# Designing a minibinder against FliJ

The target is the flagellar protein FliJ from Halothiobacillus.

Target sequence: MNQERINRVKGVEKITEHGAALAKEAVLRCQRNLDEQQARLQQLIQYFEEYAAGIGFAAGGRAQAFALQNYRAFMERIEETIAHQRAVCAQLEAELANHQRAAAEANSQHRSVEKLRGRFETERDRLNDKLEQRNNDAHAAQNHRGPLGG

Starting binder: MATIEDIMEEFLDALENGDEDKIEKLFKEIAGEKLSIEDAKMLAKLLIYFLKYEMQQAEEQGDEKKKKKLKKQAEKFKAVLEVLEEIEEEEKK

Computed backbone of the complex, before any changes:
Amino acid sequence: MNQERINRVKGVEKITEHGAALAKEAVLRCQRNLDEQQARLQQLIQYFEEYAAGIGFAAGGRAQAFALQNYRAFMERIEETIAHQRAVCAQLEAELANHQRAAAEANSQHRSVEKLRGRFETERDRLNDKLEQRNNDAHAAQNHRGPLGG
Amino acid sequence: MATIEDIMEEFLDALENGDEDKIEKLFKEIAGEKLSIEDAKMLAKLLIYFLKYEMQQAEEQGDEKKKKKLKKQAEKFKAVLEVLEEIEEEEKK
Repeated sequence: MNQERINRVKGVEKITEHGAALAKEAVLRCQRNLDEQQARLQQLIQYFEEYAAGIGFAAGGRAQAFALQNYRAFMERIEETIAHQRAVCAQLEAELANHQRAAAEANSQHRSVEKLRGRFETERDRLNDKLEQRNNDAHAAQNHRGPLGG
Repeated sequence: MATIEDIMEEFLDALENGDEDKIEKLFKEIAGEKLSIEDAKMLAKLLIYFLKYEMQQAEEQGDEKKKKKLKKQAEKFKAVLEVLEEIEEEEKK
């Protein structure tokens, strides 16, 4: 087996292995950022729900129009903030999908080179086993009669 | 049915033997319609990696003629990769 070919494939295998690792790290970083922004979204939604519940219970009779206008304006601002945060999360989800696709591609590239290296190393080992058997046969003959033949 | 590994081995054989006609045949196969766009892109990228490795070896040996030939081959595969990426982008629209 040509050892230079095996070294060549190992070199490319290392490059593709590092590429797959970098792509995986990009997925993990994007996932952590998305998780953080989703947590912030859930906090905003909880504040909205708590505020709405407090006002809804207190309105057993008709409230003053001025108080209802202030409540409505504040709720509209919270809703706008939630809508903005939802857009941020949606953009991060799209980015995560892109990173996941790139990681799958990098992993497939690495797997293909790994398979090729394994094919060549298996053939090398098979040839080395033939050589070792010849050496063992020659060693047994040498022990009966003398030096290396030939 | 040829696998990606089979095609890579064919390429390495051609590269080691200096069989430029076979490398050109493999170039046409990758640029053609016999492979999915996904497989064609992956092969183009992998063959470029092997050509870059060989260019580095030729440079270390001072073989500028071989390095120049390998660079031209790598540029051809890079051009195919760019076309495949454009086709893929058009399919997303």

Nothing here is measured in an experiment: all structures and effects on binding are computational predictions.

## Helices 1 and 3 along the target surface

The first variant combines D6→W and L12→Q in the binder's helix 1, and the calculation strongly disfavors it. Originally, D6 forms a salt bridge with target R119, and L12 packs against target R5 and F120. Tryptophan removes the charge and glutamine makes an oily contact polar, so either could explain why no reliable complex emerges. We keep the starting binder, since each variant is built on the best design so far and replaces it only by scoring higher.

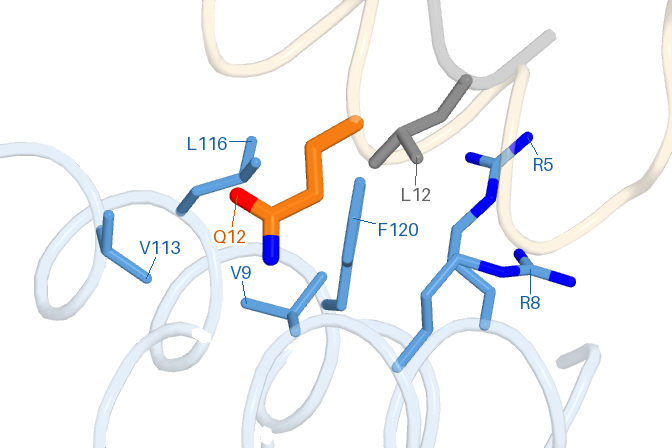
L12→Q laid onto the earlier pose near target R5 and F120, with the old side chain gray, the new one orange and target residues blue. Each close-up shows one of several predicted models, with close polar atoms joined by dashes; the text counts only contacts that most of the models share.

In helix 3, L46→R with Y53→M is expected to hurt badly. L46 rests against target Q109, while the Y53 ring lies over target R8 and G11. The variant cannot be placed with confidence, perhaps because arginine brings charge into a packed site or because methionine lacks the ring's broad face.

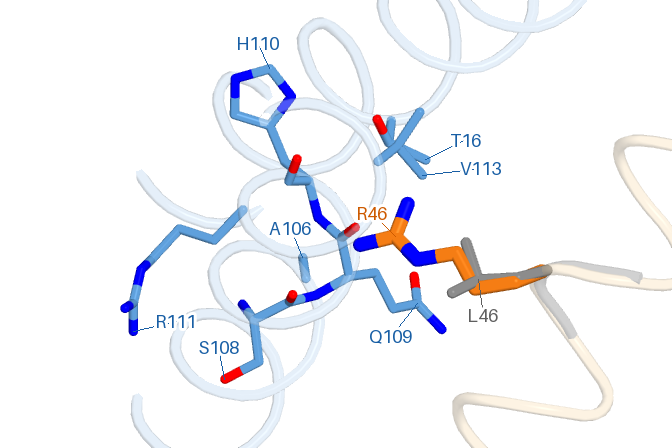
L46→R superimposed on the earlier pose, near target Q109 and V113.

For I4→Y with E54→W, the predicted effect is strongly negative. I4 only grazes target S112, but E54 both packs and pairs with target R8. Losing that salt bridge is a plausible cause, although the variant's position is too uncertain to tell.

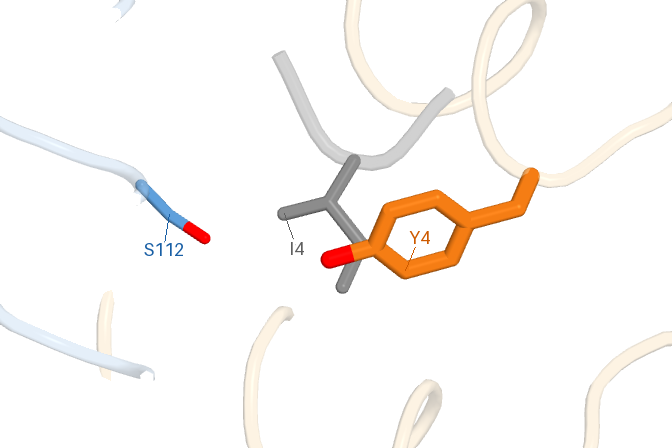
I4→Y overlaid on the earlier pose beside target S112.

## The acidic face of helix 1 and its neighbors

E9→H with K45→H scores far below the starting binder. K45 hardly reaches target E105 and Q109, whereas E9 bridges target R5 and R119 and packs on F120. A mostly neutral histidine is unlikely to replace those charge pairs, and the model finds no dependable arrangement.

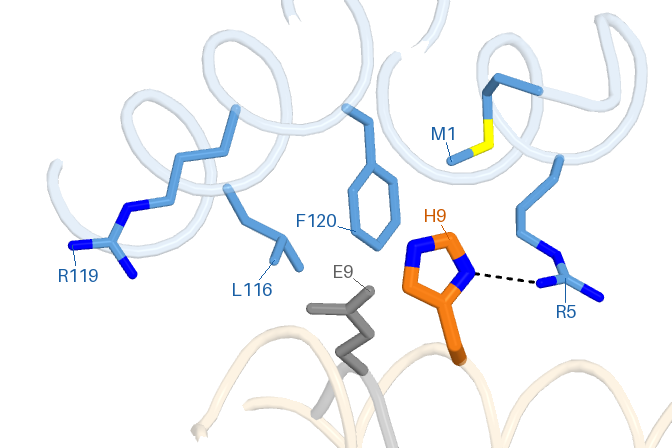
E9→H among target R5, R119 and F120.

The pair E9→D and F50→R is also heavily disfavored, leaving the binder's placement unresolved. Aspartate keeps the charge of E9 but shortens its reach. F50 packs on target R8, V9 and V12, where arginine would probably be both poorly solvated and repelled.

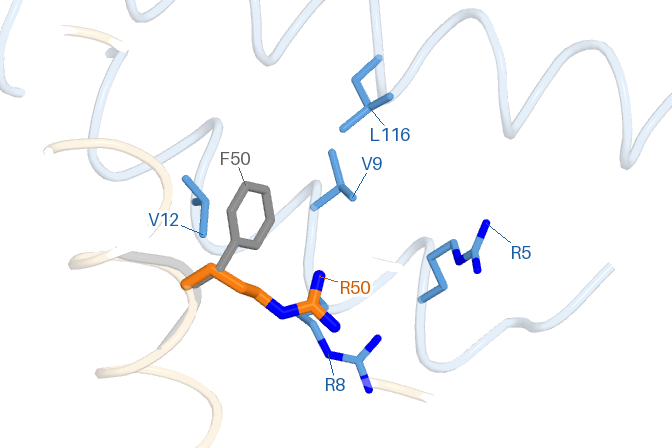
F50→R laid onto the earlier pose, facing target R8, V9 and V12.

I4→F with M42→N is expected to hurt. F4 now packs on target S112, and N42 trades methionine's packing on target S108 and Q109 for a hydrogen bond to Q109. Binder E5 gains a salt bridge to target K115, but E5 and M8 both lose contacts with target S112. The new interactions apparently do not repay the lost ones.

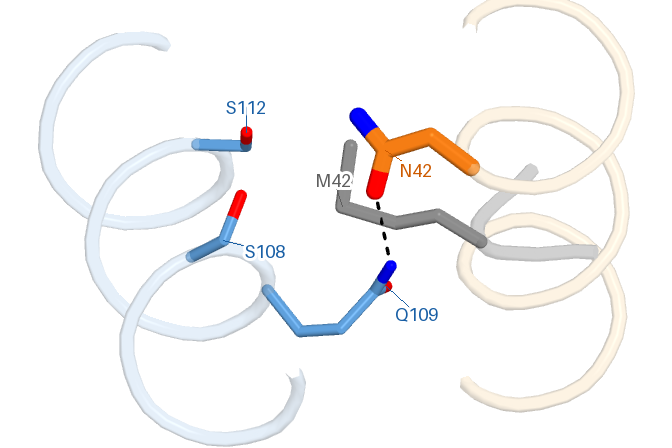
M42→N beside target S108, Q109 and S112.

With E9→D and D13→W, the predicted effect is sharply negative and no trustworthy complex forms. Both original residues make salt bridges to target R5, so shortening one and neutralizing the other may loosen the hold on it. Aspartate at position 9 appears only with other mutations, so its own cost is unknown.

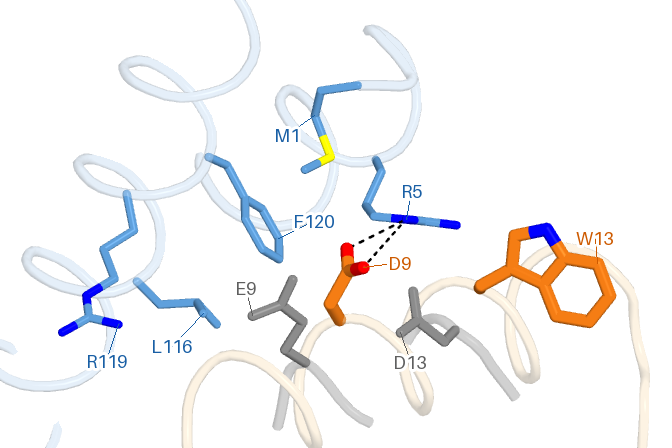
E9→D and D13→W near target R5, R119 and F120.

## Helix 3 and the surrounding bundle

E54→D with K69→T is favored by the calculation, and both mutations are carried forward. D54 keeps the salt bridge to target R8 but gives up glutamate's packing there, and binder L12 loses its packing on target R5. Position 69, in helix 4, has no steady target contact before or after. The contacts do not explain the gain.

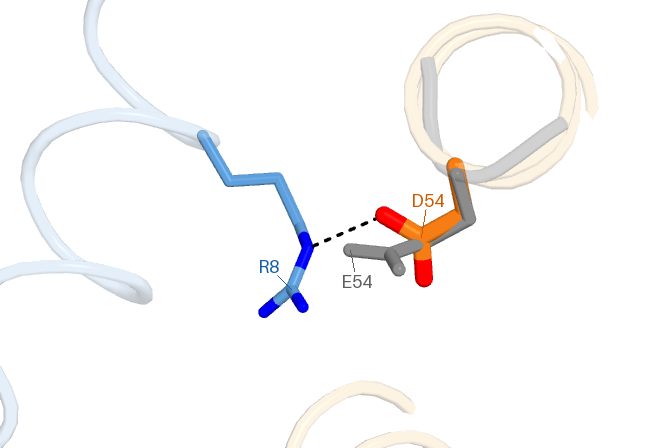
E54→D next to target R8.

D6→Y with L46→Y scores far below the new best design so far. Tyrosine cannot reproduce the D6 salt bridge to target R119, and it may be too bulky where L46 now fits against target Q109 and V113. The prediction settles on no clear binding mode.

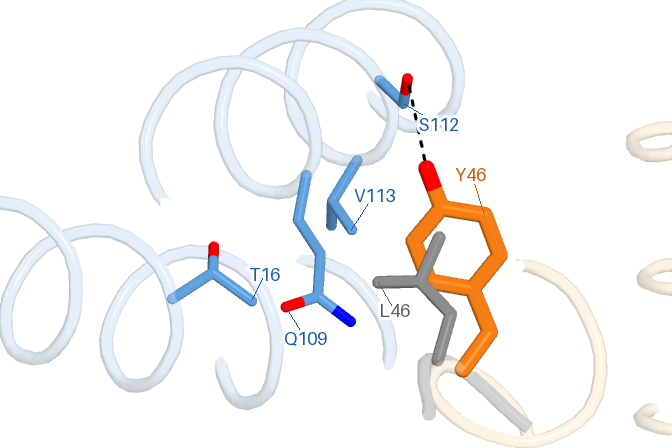
L46→Y near target Q109, S112 and V113.

K45→Y with F50→W is expected to hurt greatly. Y45 packs on target Q109 and S112 but forfeits the salt bridge that K45 now makes with target E105. W50 touches target R5, R8 and V9 while leaving V12. The binder shifts, and its E5 and M8 lose contacts with target S112, suggesting that the larger rings disturb the fit.

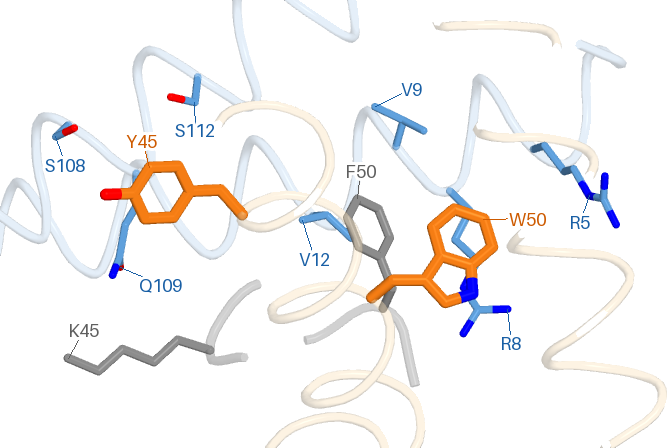
F50→W and K45→Y with target R8, V9, V12 and Q109.

M8→L with L46→I scores about level with the best design so far and is not kept. L8 retains target L116 but lets go of S112, and binder E5 loses its hydrogen bond to that serine. I46 contacts target Q109 and V113, as leucine does. These conservative swaps seem to preserve the main hydrophobic packing.

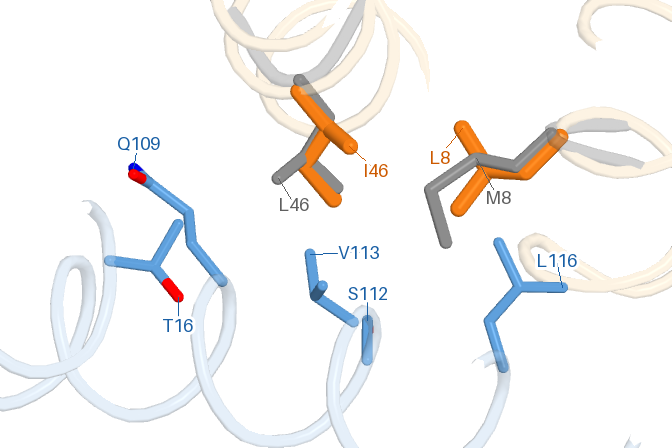
L46→I and M8→L near target Q109, V113 and L116.

M8→L with Y49→I is expected to help, and this variant becomes the best design so far. L8 again packs on target L116 alone. Y49 packs on target V12, I15 and T16, which the smaller isoleucine only brushes, while binder Y53 gains packing on target G11 and V12. Since M8→L brings no net gain in the previous pairing, position 49 may be responsible, perhaps by letting Y53 settle closer, but it is not tested alone.

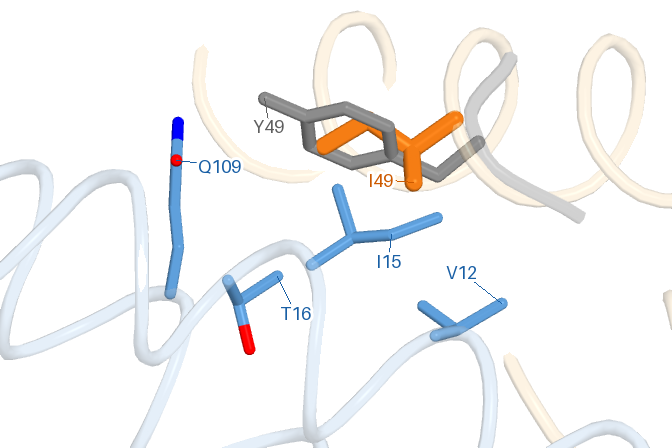
Y49→I facing target V12, I15 and T16.

## Charged positions around target R119 and E105

The calculation strongly disfavors E9→R with K41→H and yields no credible complex. K41 makes only glancing contact with target E105. The likelier cause is position 9, where arginine would replace attraction to target R5 and R119 with repulsion.

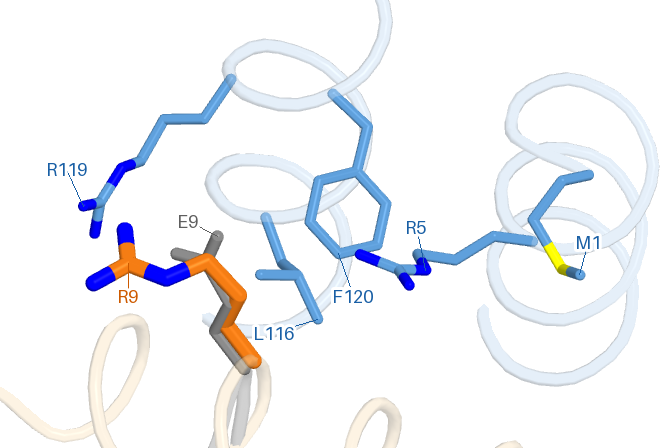
E9→R near target R5, R119 and F120.

For F27→I with K41→S, the predicted effect is positive, and both mutations stay. Position 27, in helix 2, makes no steady target contact, and S41, like lysine, scarcely reaches target E105. Nearby, however, binder M42 and K45 gain packing on E105, and M42 adds a backbone hydrogen bond with target Q109. Helix 3 may seat better, though neither mutation can be credited alone.

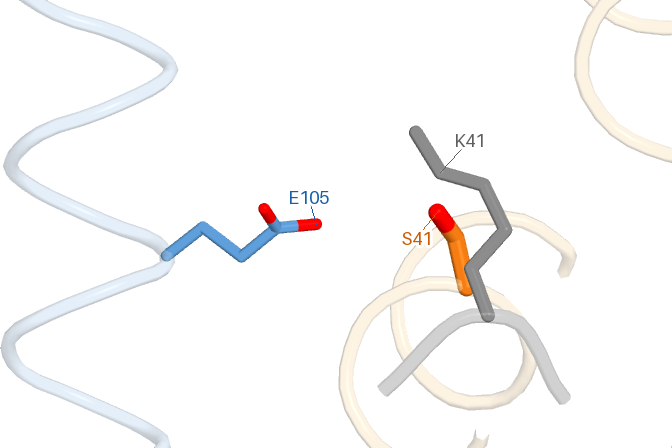
K41→S beside target E105.

## The patch around target Q109 and V113

K45→R with L46→N scores far below the best design so far. R45 keeps the salt bridge to target E105 but loses lysine's packing, and both new residues hydrogen-bond with target Q109. Meanwhile, leucine's packing on target Q109 and V113 disappears, as do the contacts M42 recently gained. Added hydrogen bonds seem a poor exchange for this packing.

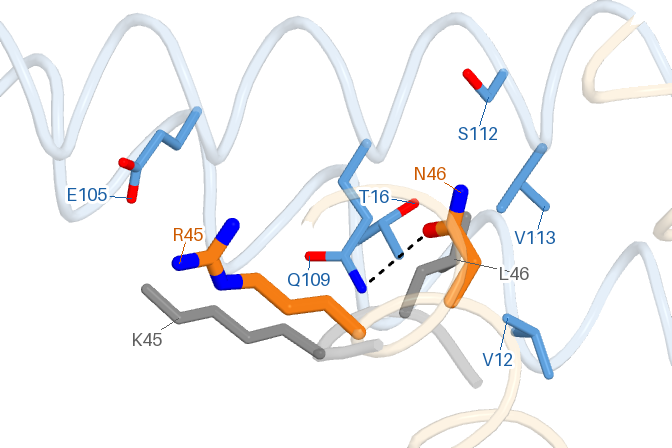
L46→N and K45→R near target E105, Q109 and V113.

L46→I with A79→T is disfavored. Here isoleucine keeps target Q109 but misses V113, binder M42 loses its recent contacts, and binder L12 leaves target R8. Position 79, in helix 4, stays clear of the target. Because L46→I is tolerated in an earlier pairing, the cost may come from threonine or from the altered background.

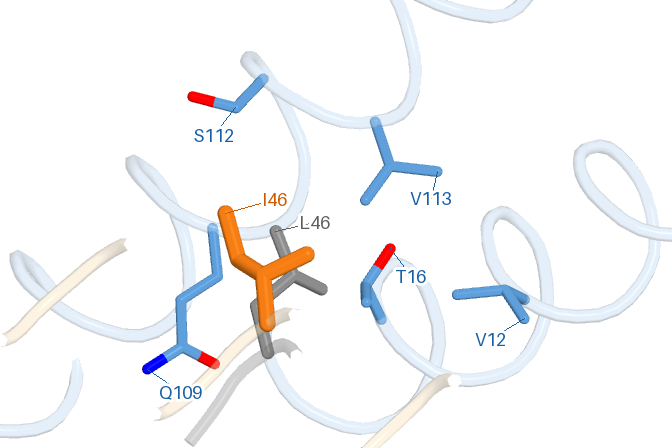
L46→I beside target Q109 and V113.

The predicted effect of M42→H with F50→M is negative. H42 still packs on target S108 and Q109 and adds a hydrogen bond to S112, but loses E105 and the backbone bond to Q109. F50 spans target R8, V9, V12 and V113, whereas M50 reaches only V12. That thinner coverage plausibly outweighs small gains at binder I49 and Y53.

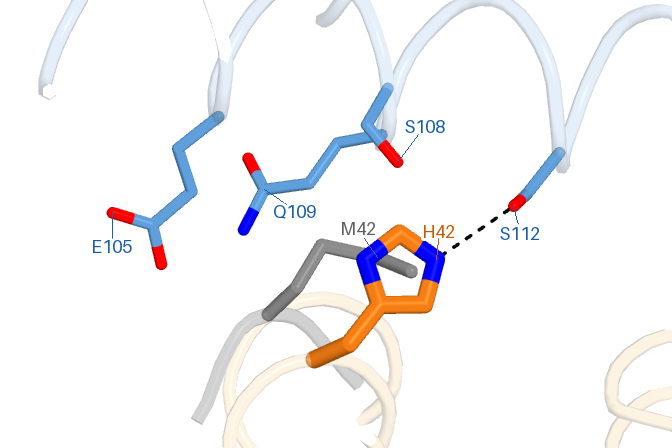
M42→H among target E105, S108, Q109 and S112.

L8→E with L46→E is expected to hurt. E8 still touches target L116, and E46 touches target V113 and hydrogen-bonds to S112, but both put charge against hydrophobic groups, which probably carries a desolvation cost. Binder D6 and E9 also lose their salt bridges to target R119, which pairs with binder E5 instead.

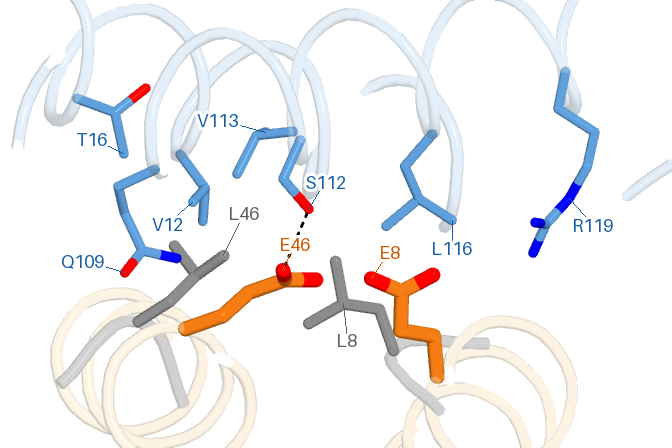
L46→E and L8→E near target S112, V113, L116 and R119.

## The interface as a whole

The best design overall carries M8→L, F27→I, K41→S, Y49→I, E54→D and K69→T. It scores far above the starting binder, with a confidently predicted interface.

Final binder: MATIEDILEEFLDALENGDEDKIEKLIKEIAGEKLSIEDASMLAKLLIIFLKYDMQQAEEQGDEKKKKTLKKQAEKFKAVLEVLEEIEEEEKK

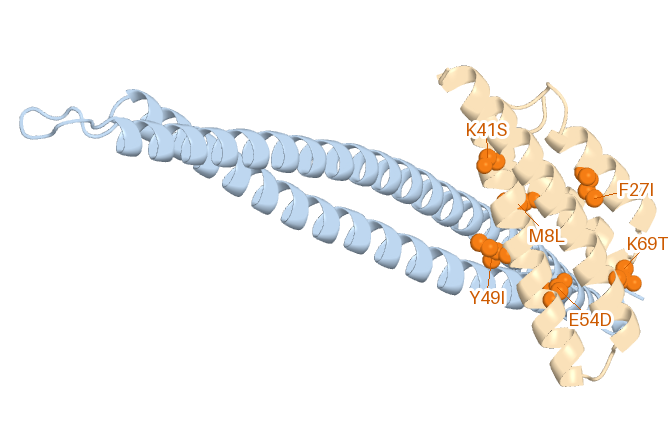
The final complex, with the target pale blue, the binder pale orange and the side chains that differ from the start as orange spheres.

The predictions favor acidic side chains facing the target's arginines. Binder D6 and E9 pair with target R119; E9, D13 and E16 with target R5; and E16 and D54 with target R8. Binder K45 supplies the opposite charge for target E105.

Between these charges, the predictions favor close hydrophobic packing. Binder L8 meets target L116, L12 meets target F120, M42 lies along target E105, S108 and Q109, and L46 covers target Q109 and V113. The binder's F50 and Y53 rings occupy the target surface around R8 and V12. Smaller side chains suit positions 41 and 49, and the best design barely touches the target at either.

Mutations always come in pairs here, so rules for single positions remain inferences. Still, the calculations argue against neutralizing or reversing the acidic residues, putting polar or charged groups at 12, 42, 46 or 50, and enlarging 46 or 50, even when a mutation offers a new hydrogen bond.